The target is lipoprotein LpqN from Micrococcales.

Target sequence: MTTYTYPGPDFPGPPSVELTAEDGWQPRHGLGPAMTMERSDDGGAKLEVVVTRLRDWETLDEAAMKIAGALEKLPGYRELVRDADPVSGFDGFRLEAQVRNPAGGGAFLQLIRYALVQQRAGVRDLVQLMGSCTAAQATLVAPEIRAMQDSVVLLAAD

Starting minibinder sequence: GRRGRDFYSLPLFHFLMVQFRMHAELGNEEVAEVVAELLAELAAEVRAAADDDPDDEDARELLRAVREGLDDVRDFLRRQR

Backbone model:
């Protein structure tokens, strides 16, 4: 008989995620994201953090390509940045794009980072950092979102 | 039995759910509807994978999650007036 634990060496817990936000950003709680930050002065600027435990066949590159492919189908898509860029020292990708509301409501900036966290027992967790703001507010707000993304510290579970 | 590895992805599902909620809350109805269509396409792909290999527990688990997500999407769209 063998005893197993969660969290434990054979079943690691999720990675810890730490970020730093400027004044004006508030935490919010939802059922899906691990973290949601909303800007209190704007009804649309957010940063959401999602952690997904990958299955054996899923890879960072494949996830990034599928997400980019989905974004490319959105109305008025215009890619601004797409490159490999580590997050907290982990392999990662960056995707920044603009999407438009065809009804004339304006454009939105999508600021996305992904990181692959290698865990014990061959477990891999994908962390998505999904930011958005309107194009109208982007001059002020996009740098704040990027600063939060740049501030992220990811730690594999013990 | 990994039919559908090219058609479904848990990270994509999570991404699409966040995208739907975000655009729906911002009143970007046409964008939110496109995202809902992408979620429905993902659900169909996962359903096909689960049907093709009944022993694929990963496909069945993902199908359950995607169905729950689509129910939430449909409930939200029903409230739009």
């Amino acid at each position: 008989m063998t005893t197993y634990t969660y969290p434990g060496p054979d079943f690691p817990g999720p990675p810890s995620v730490e970020l730093t936000a400027e004044d004006g950003w508030q935490p919010r709680h939802g059922l899906g994201p691990a973290m949601t930050m909303e800007r209190s002065d704007d009804g649309g600027a957010k940063l959401e953090v999602v952690v997904t435990r990958l299955r054996d066949w899923e890879t960072l590159d494949e996830a990034a390509m599928k997400i980019a492919g989905a974004l490319e189908k959105l109305p008025g898509y215009r890619e601004l940045v797409r490159d490999a860029d580590p997050v907290s020292g982990f392999d990662g990708f960056r995707l920044e794009a603009q999407v438009r509301n065809p009804a004339g409501g304006g454009a939105f900036l999508q600021l996305i980072r992904y990181a692959l966290v290698q865990q014990r027992a061959g477990v891999r967790d994908l962390v998505q950092l999904m930011g958005s703001c309107t194009a109208a507010q982007a001059t002020l707000v996009a740098p704040e979102i990027r600063a939060m993304q740049d501030s992220v510290v990811l730690l594999a579970a013990d | 039995g990994r039919r559908g590895r090219d058609f479904y992805s848990l990270p994509l599902f999570h991404f699409l759910m966040v995208q739907f909620r975000m655009h729906a809350e911002l009143g970007n109805e046409e964008v939110a509807e496109v995202v809902a269509e992408l979620l429905a396409e993902l659900a169909a792909e996962v359903r096909a994978a689960a049907d093709d290999d009944p022993d694929d527990e990963d496909a069945r688990e993902l199908l359950r999650a995607v169905r729950e997500g689509l129910d939430d999407v449909r409930d939200f769209l029903r409230r739009q007036r």

All structures and binding effects described here come from computation, not from experiment.

## Step 1: Positions 23 and 31

In the binder, the pairing of His23Phe with Val31Ala is computed to be favorable. His23, in the first helix, only grazes the target's Gln110, whereas phenylalanine packs against Leu74, Val99, Phe108 and Gln110. In the second helix, the smaller Ala31 keeps target Pro75 but gives up Leu74. An aromatic hydrocarbon plausibly suits this largely nonpolar patch better than histidine, although the two replacements are not separated. This design becomes the template, the running best on which further steps build.

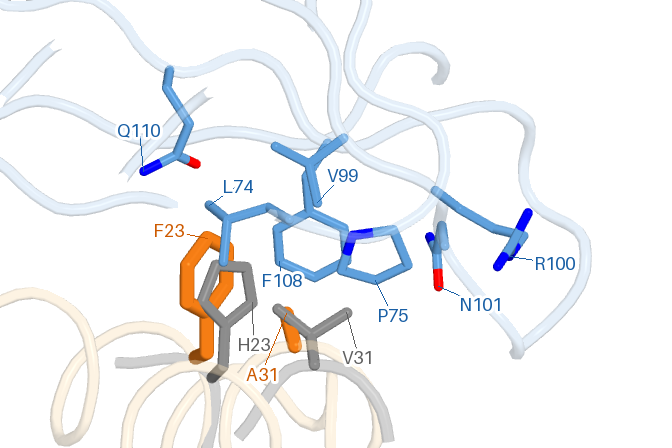
His23Phe and Val31Ala beside target Leu74, Pro75 and Phe108, with old side chains gray, new ones orange and target residues blue. Dashes in these pictures mark polar contacts in a single prediction; the description keeps to bonds found in a majority of the models.

## Step 2: Positions 15 and 19

Phe15Leu with Gln19Ile is computed to be strongly unfavorable. Leu15 reaches the same target residues as phenylalanine (Ile67, Leu71, Ile112 and Met130), but may fill the space between them less well. Ile19 cannot form the glutamine's hydrogen bond to target Gln110. The binder also shifts, losing backbone hydrogen bonds to target Glu58 and Lys66. The template is unchanged.

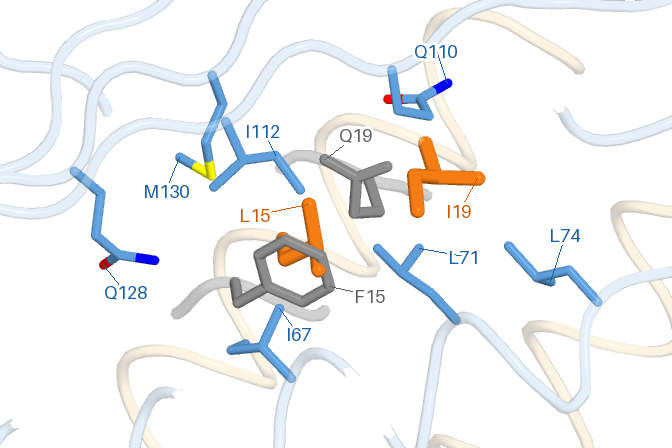
Phe15Leu and Gln19Ile with target Ile67, Leu71, Gln110, Ile112 and Met130.

## Step 3: Positions 6, 16, 38 and 58

Together, Asp6Glu, Leu16Tyr, Leu38Gln and Asp58Glu are computed to be unfavorable. Locally, much looks helpful: Tyr16 packs on target Ala70, Gln38 hydrogen-bonds to that residue's backbone, and Glu6 avoids the aspartate's close approach to target Glu62. However, the binder's residue 58 loses its salt bridge to target Arg55, and binder Pro11 and Leu12 lose contact with target Ala63 and Ile67, respectively. These losses may outweigh the gains, and the set is dropped.

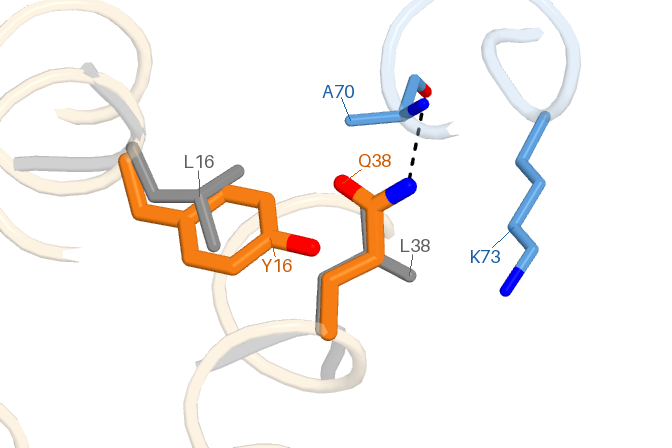
Leu38Gln and Leu16Tyr near target Ala70 and Lys73.

## Step 4: Positions 7, 10, 22 and 26

The combination of Phe7Gly, Leu10Val, Met22Gln and Leu26Gln is computed to be favorable. Met22 lies against the target's sheet; glutamine instead hydrogen-bonds to Glu48 and the Met130 backbone there. Gln26 preserves the leucine's packing on target Phe108 and adds hydrogen bonds to Ser132 and the Gly44 backbone. Amides thus appear well matched to this polar stretch.

Val10 extends its packing from target Thr52 to Arg55 and Glu58, while loop position 7 makes little contact in either form. Credit cannot be divided among the four, and all enter the template.

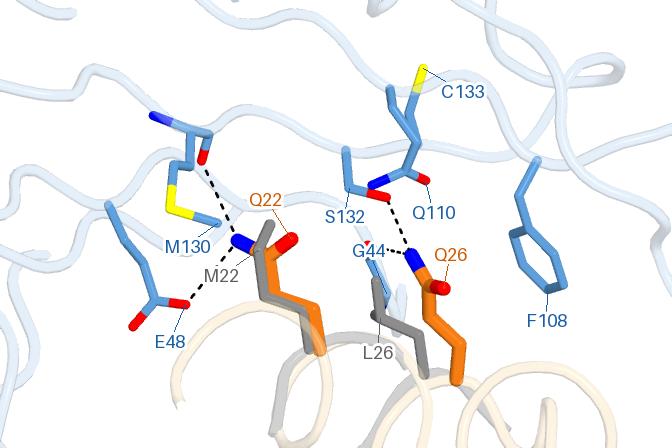
Met22Gln and Leu26Gln with target Gly44, Glu48, Phe108, Met130 and Ser132.

## Step 5: Positions 15, 25, 31 and 41

Phe15Leu, Glu25Asp, Ala31Glu and Glu41Asp are jointly computed to be highly unfavorable. Leu15 now misses target Ile112, and Glu31 has little hold on target Pro75, against which alanine packs. Shortening the acids costs two salt bridges, from position 25 to target Arg28 and from position 41 to target Lys73. Both designs containing Leu15 fare badly, which suggests, without proving, that the larger ring matters. None of the four is kept.

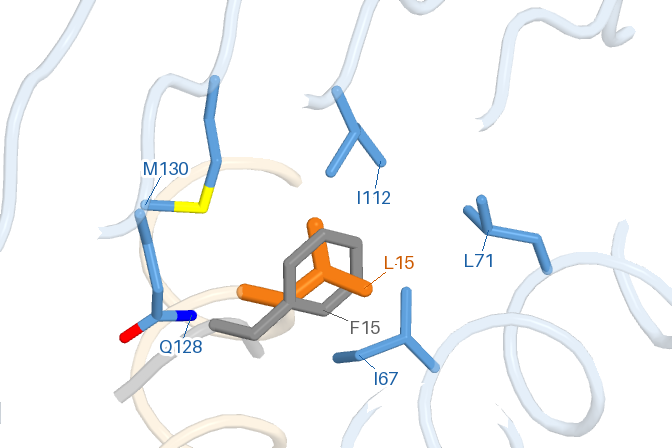
Phe15Leu among target Ile67, Leu71, Ile112 and Met130.

## Step 6: Positions 25 and 26

Glu25Asp with Gln26Asp is computed to be about neutral, and the template stands. Asp25 again keeps its salt bridge to target Lys46 while losing Arg28. Asp26 remains on target Phe108 and trades hydrogen bonds with Gly44 and Ser132 for one with Asn101. This end of the helix seems to accept alternative polar pairings, making Glu25Asp an unlikely main cause of the preceding decline.

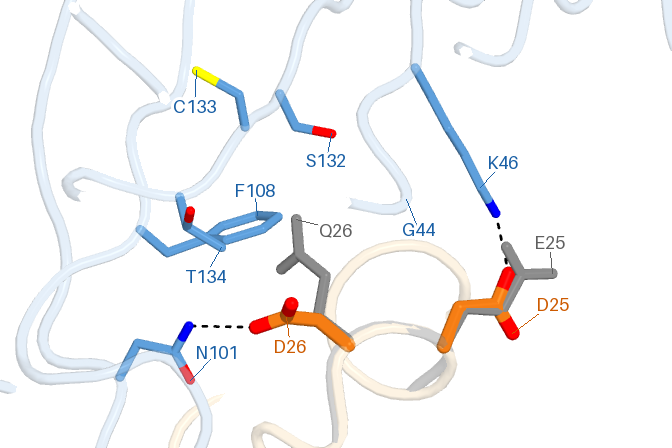
Gln26Asp and Glu25Asp near target Lys46, Asn101, Phe108 and Ser132.

## Step 7: Positions 8 and 11

Introducing Tyr8Leu and Pro11Lys is computed to be very unfavorable. Pro11, early in the first helix, nestles among target Thr52, Leu54, Glu58, Ala63 and Leu126, and its backbone hydrogen-bonds to Gln128. Lysine forms a salt bridge with target Glu58 but loses Ala63, Leu126 and Gln128. Leu8 leaves target Trp57 for Glu58 and the neighboring helix. A new charge pair probably cannot repay the loss of a compact, largely nonpolar fit. The pair is discarded.

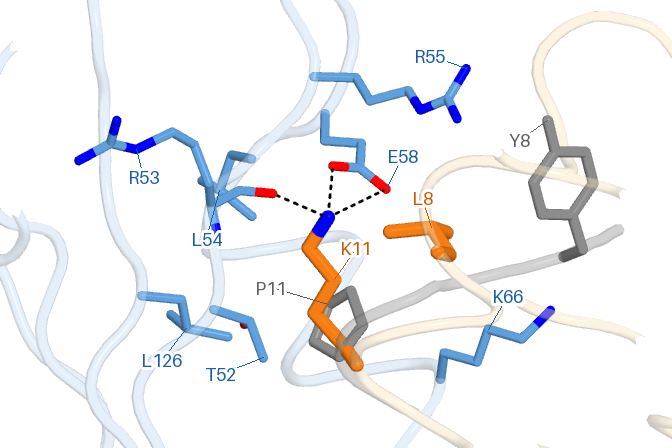
Pro11Lys and Tyr8Leu with target Thr52, Leu54, Glu58 and Leu126.

## Step 8: Positions 11, 12, 23 and 26

The set Pro11Val, Leu12Asp, Phe23Asn and Gln26Ser is computed to be markedly unfavorable. Val11 reaches target Ile67 but loses Leu54, Ala63 and the Gln128 hydrogen bond. Asp12 gives up the leucine's packing on target Ile67, Asn23 abandons the patch around target Leu74 and Val99, and Ser26 lacks the glutamine's hydrogen bonds. Nonpolar contact thins at both ends of the helix, a likely source of the penalty. The template stays.

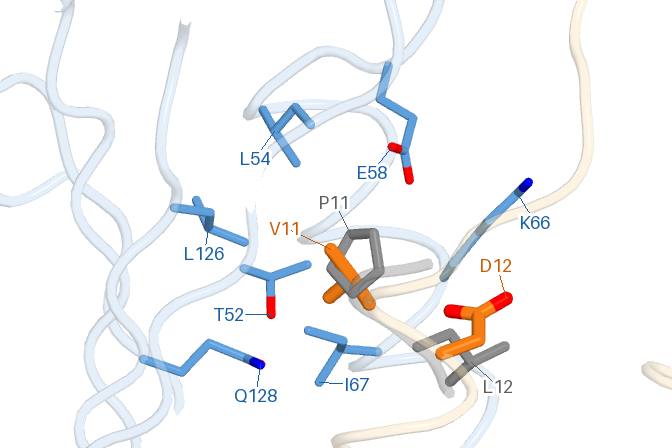
Pro11Val and Leu12Asp near target Thr52, Lys66, Ile67 and Leu126.

## Step 9: Positions 5 and 58

With Arg5Pro and Asp58Glu, the net effect is computed to be negligible. Arg5 only brushes target Trp57, while Pro5 makes a backbone hydrogen bond to target Lys66. In the binder's third helix, Glu58 retains the aspartate's salt bridge to target Arg55 and adds a backbone hydrogen bond. These peripheral additions apparently count for little, and neither replacement is adopted here.

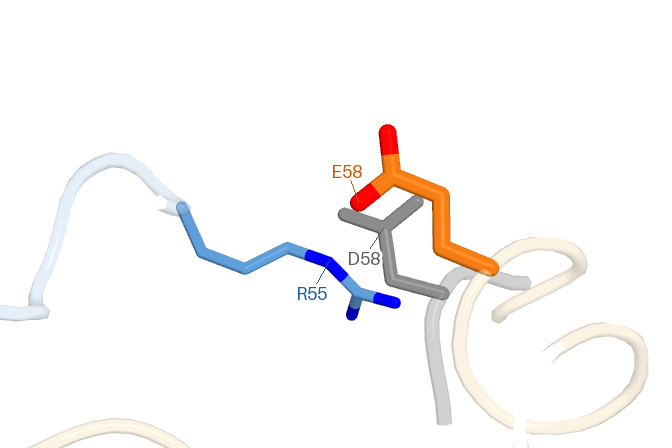
Asp58Glu beside target Arg55.

## Step 10: Positions 8, 9, 14 and 18

Tyr8Ile, Ser9Leu, His14Ser and Val18His, made together, are computed to be unfavorable. His14 packs on target Thr52 and hydrogen-bonds to it; serine is apparently too short to do either. Val18 contacts target Glu48, Val50 and Met130, of which histidine keeps only Met130. Ile8 largely leaves target Trp57. Although Leu9 gains packing around target Ala63 and Lys66, a looser fit along the sheet may dominate. The set is not retained.

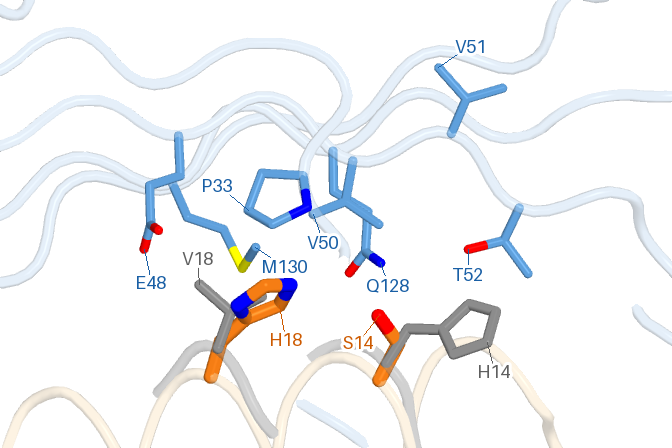
Val18His and His14Ser with target Glu48, Val50, Thr52 and Met130.

## Step 11: Positions 2, 8, 30 and 38

Combining Arg2Lys, Tyr8Arg, Glu30Asp and Leu38Phe is computed to be severely unfavorable. Lys2 loses target Trp57, though Arg8 still rests on it. Asp30 forfeits the glutamate's salt bridge to target Arg100, and binder Asn28 loses its hydrogen bond to the same residue's backbone. Phe38 broadens contact from target Ala70 to Lys73 and Leu74. A weaker hold on Arg100 may contribute, but the contacts do not fully explain so large a drop. The template is kept.

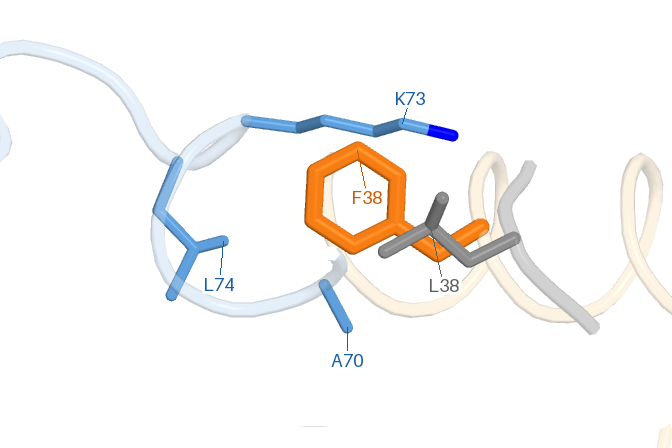
Leu38Phe against target Ala70, Lys73 and Leu74.

## Step 12: Positions 7 and 18

Gly7Asp with Val18Met is computed to be essentially neutral. Position 7 still scarcely meets target Lys66. The flexible, nonpolar Met18 preserves the valine's contacts and adds target Pro33, but binder Arg21 and Gln22 lose their polar links to target Glu48. Gains and losses may cancel, and the template does not change.

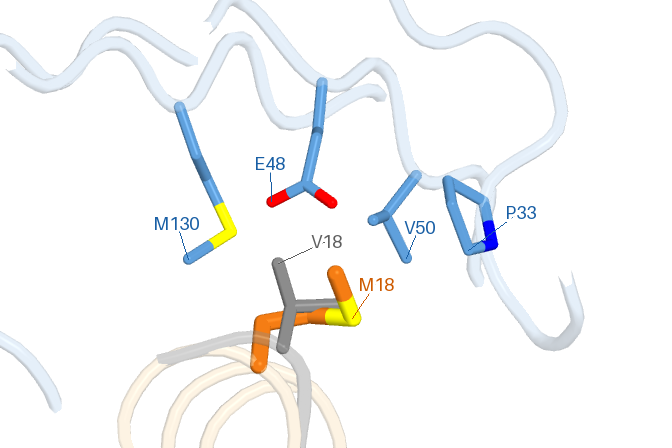
Val18Met with target Pro33, Glu48, Val50 and Met130.

## Step 13: Positions 30 and 31

The replacements Glu30Asp and Ala31Val are computed to be unfavorable as a pair. The shorter acid again lacks the salt bridge to target Arg100, and it barely reaches Pro75. Valine, restored at position 31, packs on target Leu74 instead of Pro75. Both binder residues thus loosen their hold on that proline, which suggests that a long acid beside a small residue fits this loop better. Glu30 and Ala31 remain.

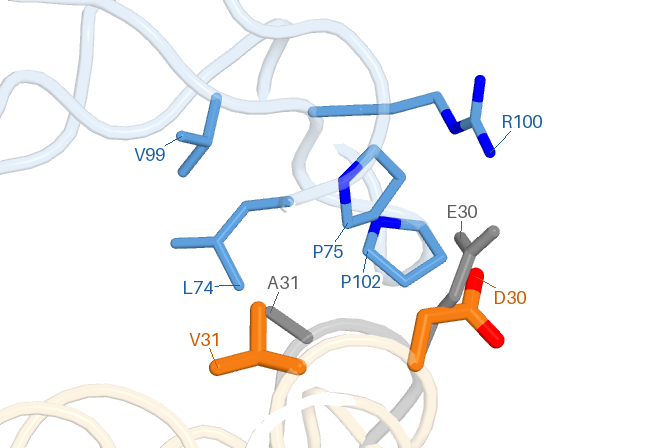
Glu30Asp and Ala31Val near target Leu74, Pro75 and Arg100.

## Step 14: Positions 8 and 11

Tyr8Glu together with Pro11Leu is computed to be unfavorable. Glu8 loses the ring's packing on target Trp57. Leu11 keeps most of the proline's neighbors and adds target Ile67, yet the backbone hydrogen bond to target Gln128 disappears, as it does with lysine and valine. Proline may therefore set the backbone geometry as well as fill space, although it is never replaced alone. Neither change is carried forward.

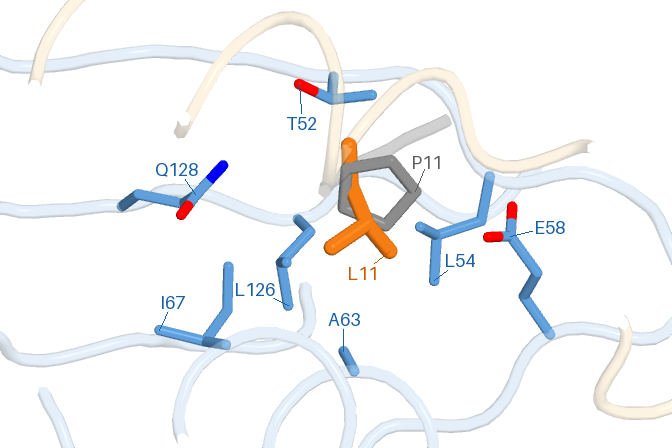
Pro11Leu among target Thr52, Leu54, Ala63, Leu126 and Gln128.

## Step 15: Positions 18 and 28

Val18Tyr plus Asn28Val is computed to be unfavorable. Tyrosine gives up target Val50 but hydrogen-bonds to Ser132 and nearby backbone groups. In the loop between the first two helices, Val28 loses the asparagine's hydrogen bond to the target Arg100 backbone and its packing on Pro102. Binder Val10 and Leu12 also lose contacts, so the bulky ring may disturb the seating of the helix. The template is unaltered.

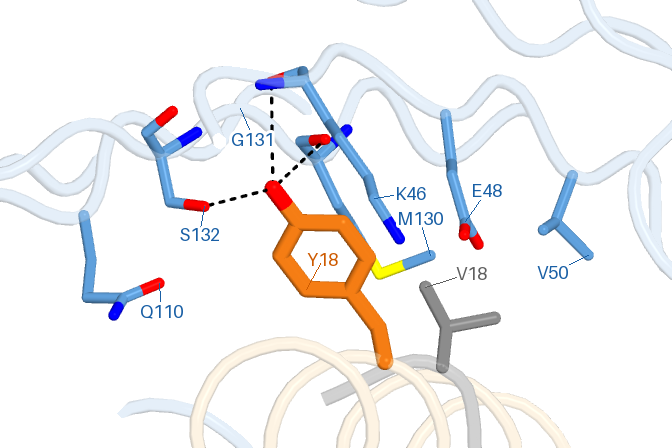
Val18Tyr with target Lys46, Glu48, Val50, Met130 and Ser132.

## Step 16: Positions 6 and 58

Asp6Gly with Asp58Glu is computed to be favorable. Glycine removes an acid that lies near the target's Glu62, while binder Glu58 maintains the salt bridge to target Arg55. Binder Tyr8 and Asp56 also gain polar contacts with that arginine. Because Asp58Glu brings no net gain in its earlier combinations, reduced charge repulsion or greater loop freedom at position 6 is a plausible, unproven explanation. Both replacements join the template.

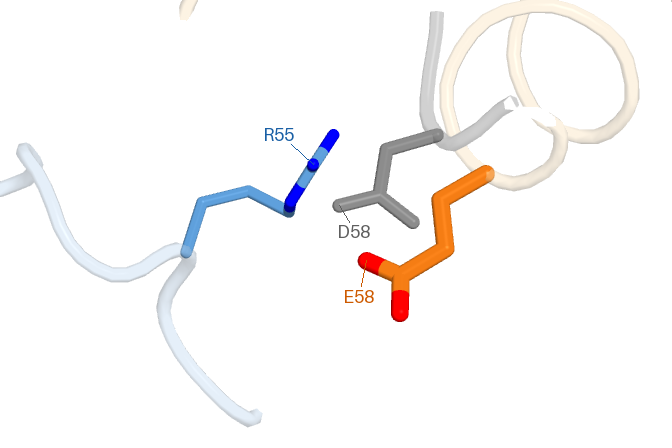
Asp58Glu next to target Arg55.

## The resulting design

The best design comes from step 16 and carries Asp6Gly, Phe7Gly, Leu10Val, Met22Gln, His23Phe, Leu26Gln, Val31Ala and Asp58Glu. It is computed to be far more favorable than the start, with a confidently predicted interface.

Final sequence: GRRGRGGYSVPLFHFLMVQFRQFAEQGNEEAAEVVAELLAELAAEVRAAADDDPDDEEARELLRAVREGLDDVRDFLRRQR

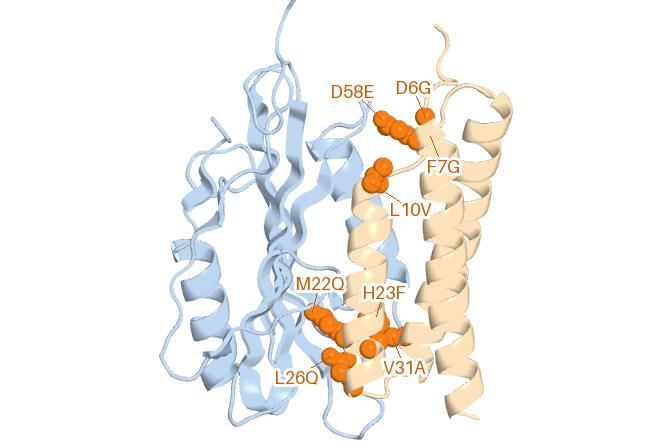
The whole final complex, with the target pale blue, the binder pale orange and side chains that differ from the start as orange spheres.

The predictions favor a first helix anchored by well-fitted nonpolar side chains: Pro11 near target Leu54 and Leu126, Leu12 on Ile67, Phe15 among Ile67, Leu71, Ile112 and Met130, and Phe23 on Leu74. Binder position 18 suits valine or methionine, and position 31 a small residue against target Pro75.

Around this core, they favor polar groups with sufficient reach: His14 to target Thr52, Gln19 to Gln110, Gln22 to Glu48, Asn28 and Glu30 to Arg100, Glu41 to Lys73, and an acid at binder position 58 to Arg55. Binder Tyr8 suits target Trp57, while positions 7, 25 and 26 appear more tolerant.

Although these inferences rest on grouped replacements, the predictions argue against replacing binder Pro11, shrinking Phe15 or Glu30, and putting polar residues at the nonpolar anchors, even when new contacts appear in exchange.